# Designing a nanobody against human UHRF1

The starting design was a 115-residue nanobody set against a zinc-finger domain of the human E3 ubiquitin-protein ligase UHRF1. All structures and binding outcomes here were computed, not measured.

Target: GPLGSPEFSGPSCKHCKDDVNRLCRVCACHLCGGRQDPDKQLMCDECDMAFHIYCLDPPLSSVPSEDEWYCPECRND

Starting nanobody: QVQLVESGGALVQPGGSLRLSCAASGFTLYRVKVRWYRQAPGKEREWVAGMQIFNSRRSYEDSVKGRFTISRDDARNTVYLQMNSLKPEDTAVYYCNVRRGRNYWGQGTQVTVSS

Predicted starting complex, target first:
Amino acid sequence: GPLGSPEFSGPSCKHCKDDVNRLCRVCACHLCGGRQDPDKQLMCDECDMAFHIYCLDPPLSSVPSEDEWYCPECRND
Amino acid sequence: QVQLVESGGALVQPGGSLRLSCAASGFTLYRVKVRWYRQAPGKEREWVAGMQIFNSRRSYEDSVKGRFTISRDDARNTVYLQMNSLKPEDTAVYYCNVRRGRNYWGQGTQVTVSS
Repeated sequence: GPLGSPEFSGPSCKHCKDDVNRLCRVCACHLCGGRQDPDKQLMCDECDMAFHIYCLDPPLSSVPSEDEWYCPECRND
Repeated sequence: QVQLVESGGALVQPGGSLRLSCAASGFTLYRVKVRWYRQAPGKEREWVAGMQIFNSRRSYEDSVKGRFTISRDDARNTVYLQMNSLKPEDTAVYYCNVRRGRNYWGQGTQVTVSS
């Protein structure tokens, strides 16, 4: 049903079918597909994809304290 | 349809505590950022706290660090803002925000800290 109903009868991600043993560039790190180190992943405020800080080029040495962040694909450098 | 509903705002004395709730419907809070903002009379809306749901990474505006805690209850599809040691300058309408393709806002809940 549309309102107030739990609508989760199938997997949340059509690419990996929520298999935590598989890489997924949609529901895990967009660059490597890995699910490890979730505390070192940043979510882009434009595309909503997640990125390990160490997968970025150049990599970040630590997680930024700022709330807002944009990935390289979504920033207009 | 995506909907956010804030609740828990009240009148409280300085030093008191409140817990605000942001209940989501129409989608599961997963792989989203949930943010709390506040707006005091005559001031710009300001960011207070945020949480990346999938990894529970939390961030706080400096003036609320150590006093406010953002948390979640996946079973209730709800995010909370626990506010302790409240001060008169915390008086504001508090808004919940989720970005999922676009920004969704709740209606706001009034917090008033006054003796």

Numbering runs sequentially along each chain, not by an antibody scheme. The nanobody's CDR1 reached target Cys27 and, through Lys33 and Arg35, the acidic Asp45 and Asp67. CDR2 lay along the target's Gln41–Met43 strand and neighbouring loops, while CDR3 met target Asp45, Glu46 and Asp48. Each step made one or more swaps in the template, the best nanobody so far, and was compared with it.

1. F27I replaced a CDR1 phenylalanine that only grazed target Phe8. With this swap made, recognition was predicted to improve, and the variant became the template. Ile27 had no steady target contact, but nanobody Ser59 gained a hydrogen bond to target Asp67, suggesting an indirect benefit.

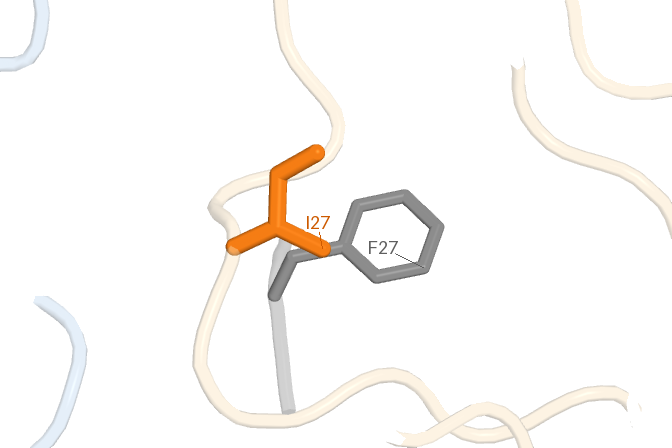
F27I, with the old side chain gray and the new one orange; target residues, blue in these close-ups, are too distant to appear here. Throughout, dashed lines are the polar contacts of just the one model drawn; the text goes by what most predictions agree on, which may be fewer bonds.

2. Y30M removed a CDR1 ring that brushed target Ser12. Once it was in the sequence, predicted affinity was lower. Met30 made no lasting contact and the pose shifted. Nanobody Arg99 traded a backbone hydrogen bond to target Glu46 for a salt bridge, and Arg57 lost target Leu42 and Glu66. The ring may have steadied the pose.

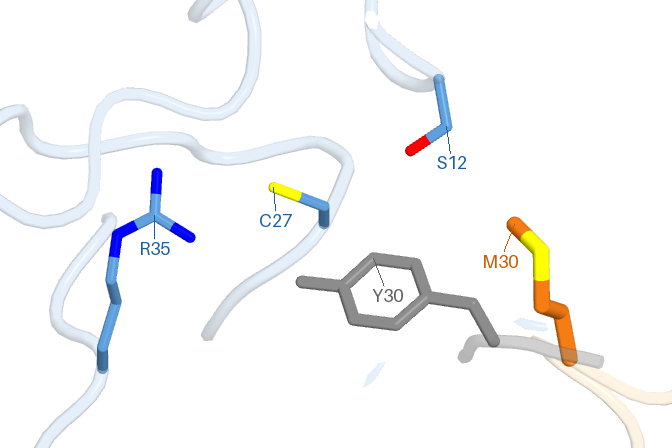
Y30M beside target Ser12, Cys27 and Arg35.

3. R57Y changed a CDR2 arginine that rested on target Leu42 and Val63 and hydrogen-bonded to the backbone of Pro64 and Glu66. Modelled binding worsened greatly, and no reliable pose emerged. Tyrosine probably could not match arginine's combination of a flexible stalk and a tip with several hydrogen-bond donors.

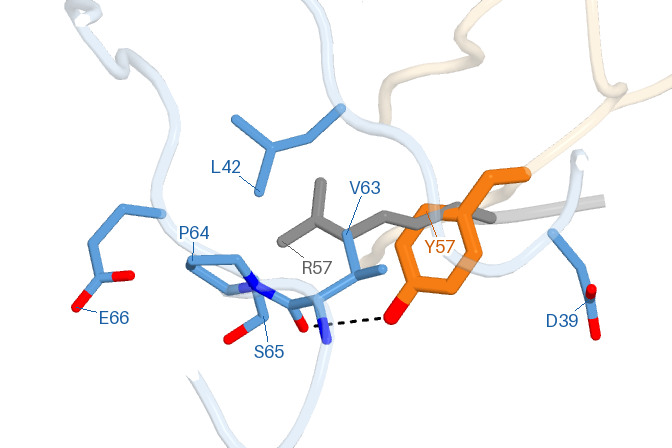
R57Y with target Leu42, Val63, Pro64 and Glu66.

4. R99W replaced the CDR3 arginine that bonded to the backbone of target Asp45 and Glu46 and formed a salt bridge with Asp48. Recognition was predicted to deteriorate sharply, leaving the pose uncertain. A bulky, neutral indole presumably suited this acidic turn poorly.

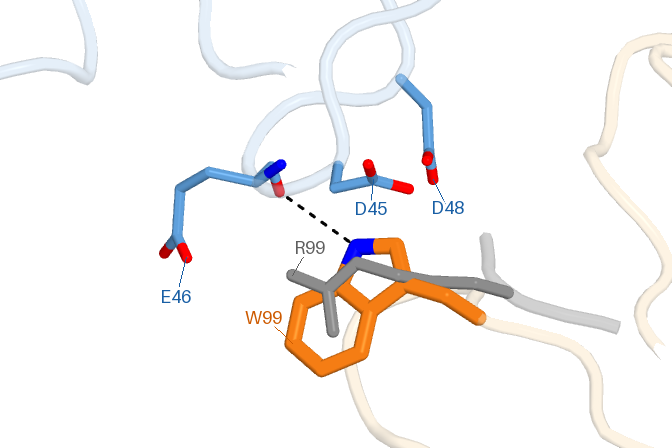
R99W at target Asp45, Glu46 and Asp48.

5. R99H put histidine against the same three acidic residues. Once it was in place, computed affinity was higher, and the swap joined the template. His99 lay against target Glu46 and hydrogen-bonded to Asp48. A compact donor able to take up a proton plausibly fitted here, though the contacts did not explain its advantage over arginine.

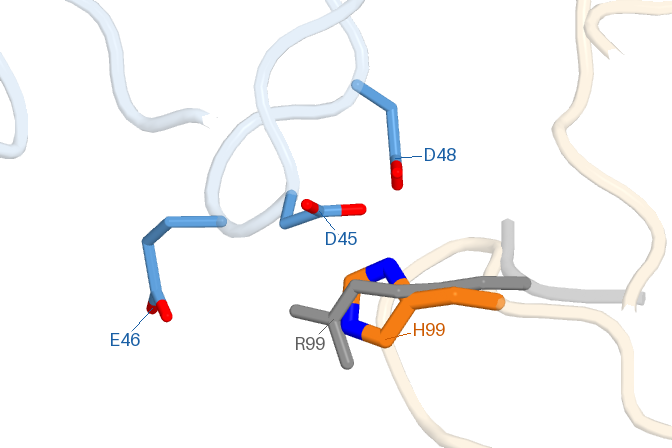
R99H at target Asp45, Glu46 and Asp48.

6. F54I, N55E and R100V came together. Nanobody Phe54 had covered target Gln41, Met43 and Ala50; Asn55 had bonded to the backbone of Pro38 and Gln41 and touched Asp39; Arg100 had skimmed Asp48. Predicted binding worsened greatly, with no dependable pose. Glutamate near target Asp39 may have been repelled, but no swap could be blamed individually.

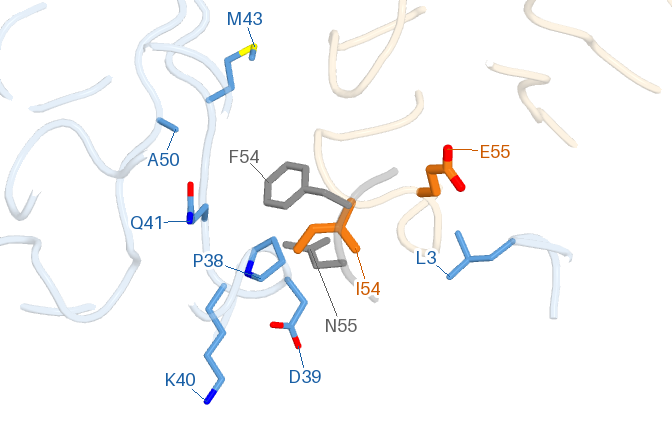
F54I and N55E near target Pro38, Asp39, Gln41 and Met43.

7. R31I altered a CDR1 arginine that leaned on target Cys27 and bonded to its backbone. Recognition was expected to deteriorate severely, and the nanobody could not be placed with confidence. Isoleucine's side chain has no donor, which likely cost that bond.

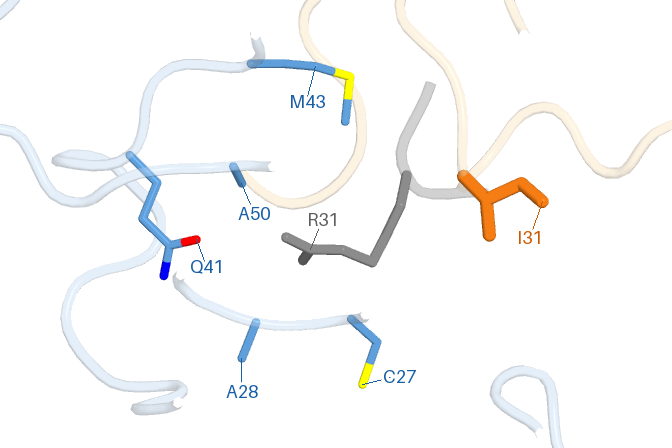
R31I near target Cys27 and Ala28, with the variant overlaid on the earlier pose.

8. H99N exchanged the histidine touching target Glu46 and Asp48 for an amide. With it in the sequence, predicted affinity was far lower and the pose unresolved. Asparagine can donate hydrogen bonds, so the site perhaps also required reach or some positive charge.

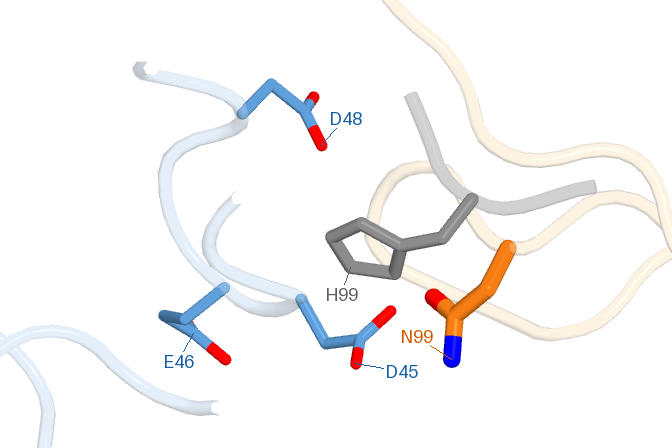
H99N at target Asp45, Glu46 and Asp48.

9. R31N offered a short polar residue in place of the arginine on target Cys27. Modelled binding worsened greatly. Asn31 bonded to the backbone of target Val26 instead, while nanobody Asn55 lost target Asp39 and Arg57 lost Leu42 and Glu66. Length seemed to matter as well as polarity.

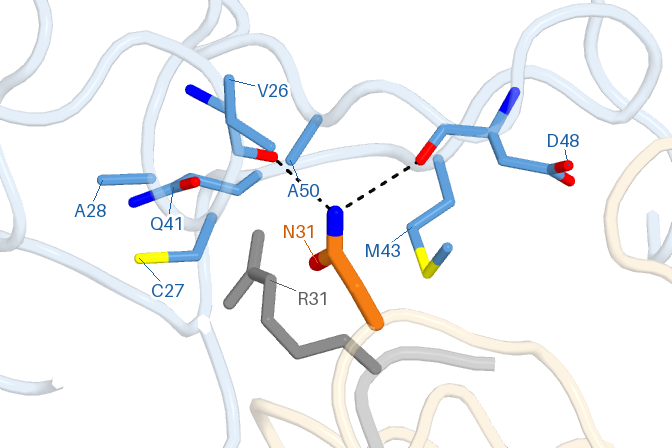
R31N beside target Val26, Cys27 and Ala28.

10. H99Y enlarged the ring that met target Glu46 and Asp48. Recognition was predicted to deteriorate steeply, without a credible pose. As with tryptophan, a large neutral ring appeared a poor partner for clustered carboxylates.

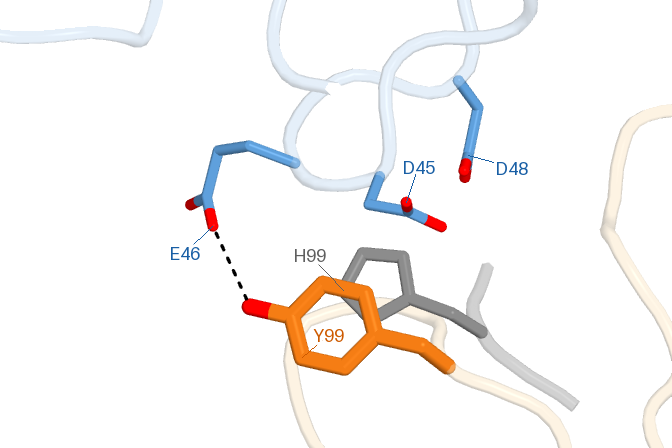
H99Y at target Asp45, Glu46 and Asp48.

11. F54Y, N55Y and S59G changed three CDR2 residues: Phe54 on the target's Met43 patch, Asn55 at target Pro38, and Ser59, hydrogen-bonded to target Asp67. Once they were in, computed affinity was much lower and no pose was trustworthy. Crowding by the tyrosines or loss of the serine's bond could each have contributed.

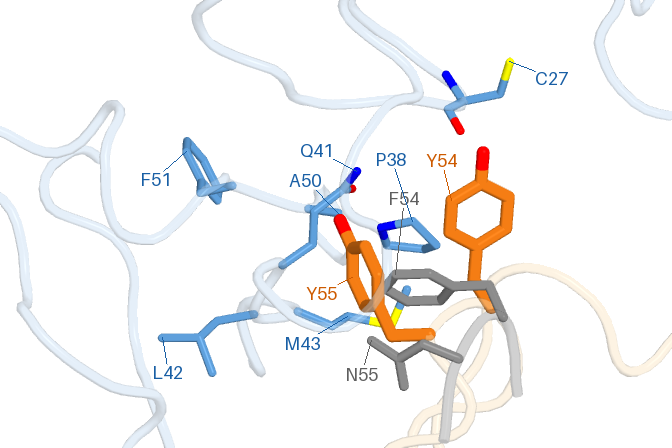
N55Y and F54Y near target Pro38, Gln41 and Met43, with the variant overlaid on the earlier pose.

12. Y30F, G50R and F54W altered Tyr30, now resting on target Ser12; Gly50, just within reach of target Asp67; and Phe54, over target Met43. Predicted binding worsened greatly, with no settled pose. The added bulk at nanobody positions 50 and 54 may not have fitted, though neither was tested alone.

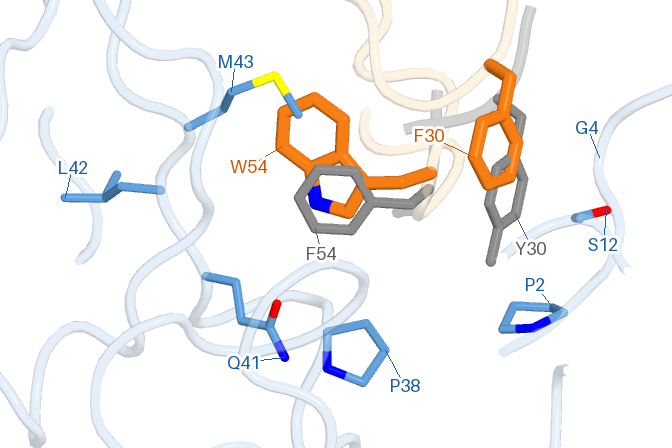
F54W and Y30F near target Ser12, Gln41 and Met43.

13. R35W, N55F and R57K removed nanobody Arg35's salt bridges to target Asp45 and Asp67, Asn55's amide by target Pro38, and Arg57's guanidinium by target Pro64 and Glu66. Recognition was expected to deteriorate badly, and the pose became uncertain. Losing so many polar anchors at once was a plausible cause.

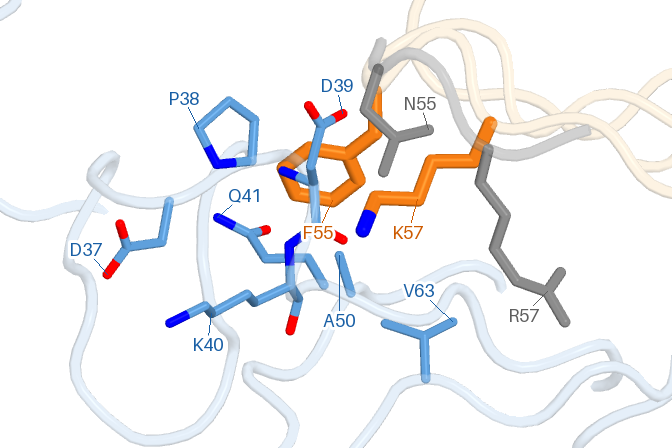
R57K and N55F near target Pro38, Asp39 and Val63, with the variant overlaid on the earlier pose.

14. R31Y put a ring where arginine touched and bonded to target Cys27. With it in place, predicted affinity was lower. Tyr31 kept the packing but not the hydrogen bond, and nanobody Phe54 lost target Ala50. Tyrosine's reach may explain why it cost less than isoleucine or asparagine.

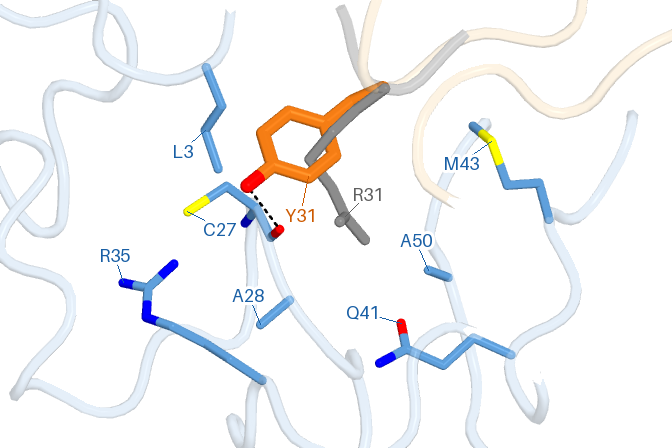
R31Y near target Cys27, Ala28 and Ala50.

15. Q52D, R57Y and H99R changed Gln52, bonded to the backbone of target Gln41 and Met43; Arg57, on target Leu42 and Val63; and His99, at target Asp48. Modelled binding worsened greatly, with no reliable pose. R57Y had done as much alone, so little could be inferred about the others.

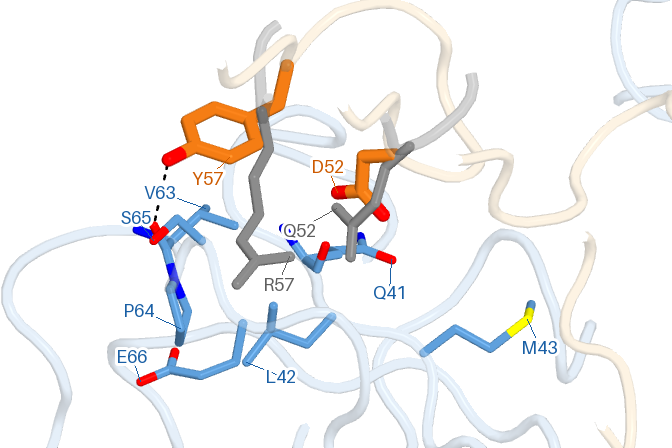
R57Y and Q52D near target Gln41, Met43, Val63 and Pro64.

16. K33R, Q52L and H99R replaced Lys33, which touched target Met43, paired with Asp45 and bonded to the Asp67 backbone, along with Gln52 on the target strand and His99 at the acidic turn. Recognition was predicted to deteriorate sharply, leaving no convincing pose. Arg99 had been tolerated earlier, so suspicion fell on the bulkier Arg33 or on Leu52, which lacks glutamine's amide.

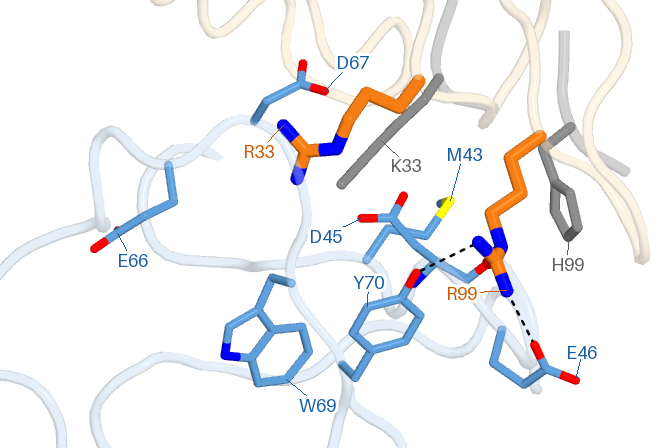
H99R and K33R near target Met43, Asp45, Glu46 and Asp67.

17. S56T, H99K and R100K changed Ser56, hydrogen-bonded to target Asp39 through both backbone and side chain; His99, at target Glu46 and Asp48; and Arg100, grazing Asp48. Once they were in, computed affinity was higher, and all three entered the template. Thr56 and Lys100 kept their predecessors' contacts. Lys99 bonded to the backbone of target Asp45 and Glu46 and formed a salt bridge with Asp48. Its charge may have helped, but the credit belonged to the set.

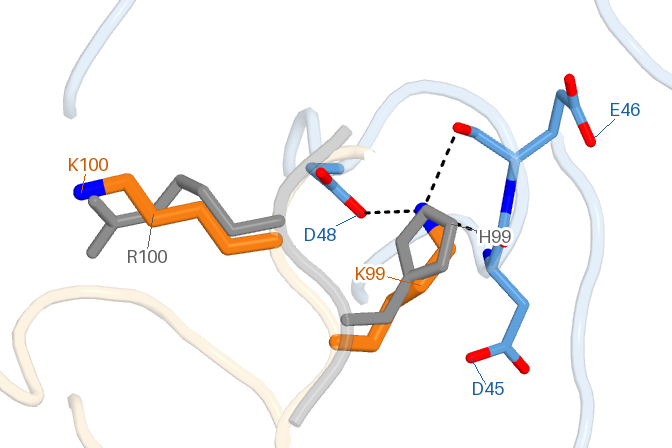
H99K and R100K at target Asp45, Glu46 and Asp48.

18. S59L replaced the CDR2 serine hydrogen-bonded to target Asp67. Predicted binding improved, and the swap was kept. Leu59 nestled against target Ser65 and Asp67. Broader packing probably outweighed the lost bond, since nanobody Arg35 still paired with that aspartate.

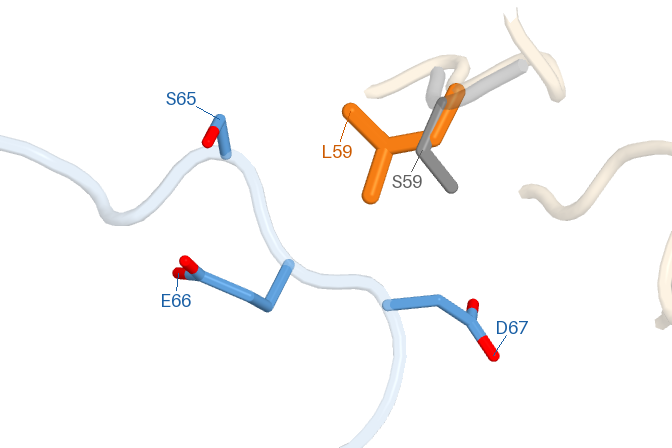
S59L beside target Ser65, Glu66 and Asp67.

The best design carried F27I, S56T, S59L, R99K and R100K. It was predicted to bind far better than the start, with a confidently modelled interface.

Final nanobody: QVQLVESGGALVQPGGSLRLSCAASGITLYRVKVRWYRQAPGKEREWVAGMQIFNTRRLYEDSVKGRFTISRDDARNTVYLQMNSLKPEDTAVYYCNVKKGRNYWGQGTQVTVSS

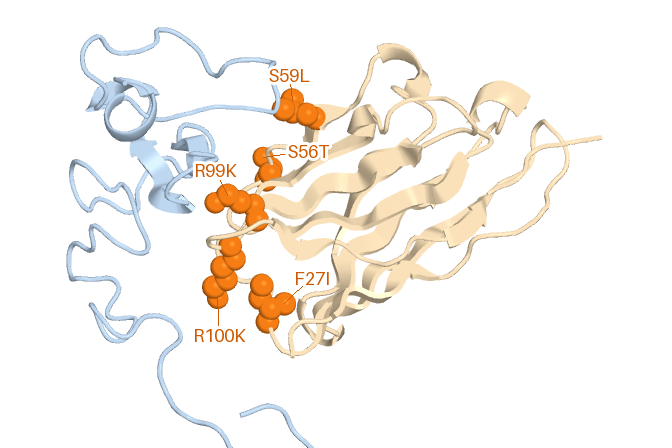
The final complex, with the target pale blue, the nanobody pale orange and side chains that differ from the start as orange spheres.

For this target, the predictions favored positive charge facing Asp45, Asp48 and Asp67, supplied by nanobody Lys33, Arg35 and Lys99. Position 99 also accepted arginine or histidine, but not asparagine, tyrosine or tryptophan. Nanobody Arg31 and Arg57, long side chains that both packed and bonded to target backbone, were best retained.

Along the target's Pro38–Met43 stretch, the favored designs kept nanobody Gln52 and Asn55 for backbone hydrogen bonds, Phe54 over Met43, and a small hydroxyl residue at 56 for Asp39. These positions, like 33 and 35, were only changed in groups, so their individual needs remained less certain. At the edges, the predictions preferred nanobody Ile27, Tyr30 and Leu59. Above all, they argued against trading the charged, hydrogen-bonding anchors for neutral rings or short side chains.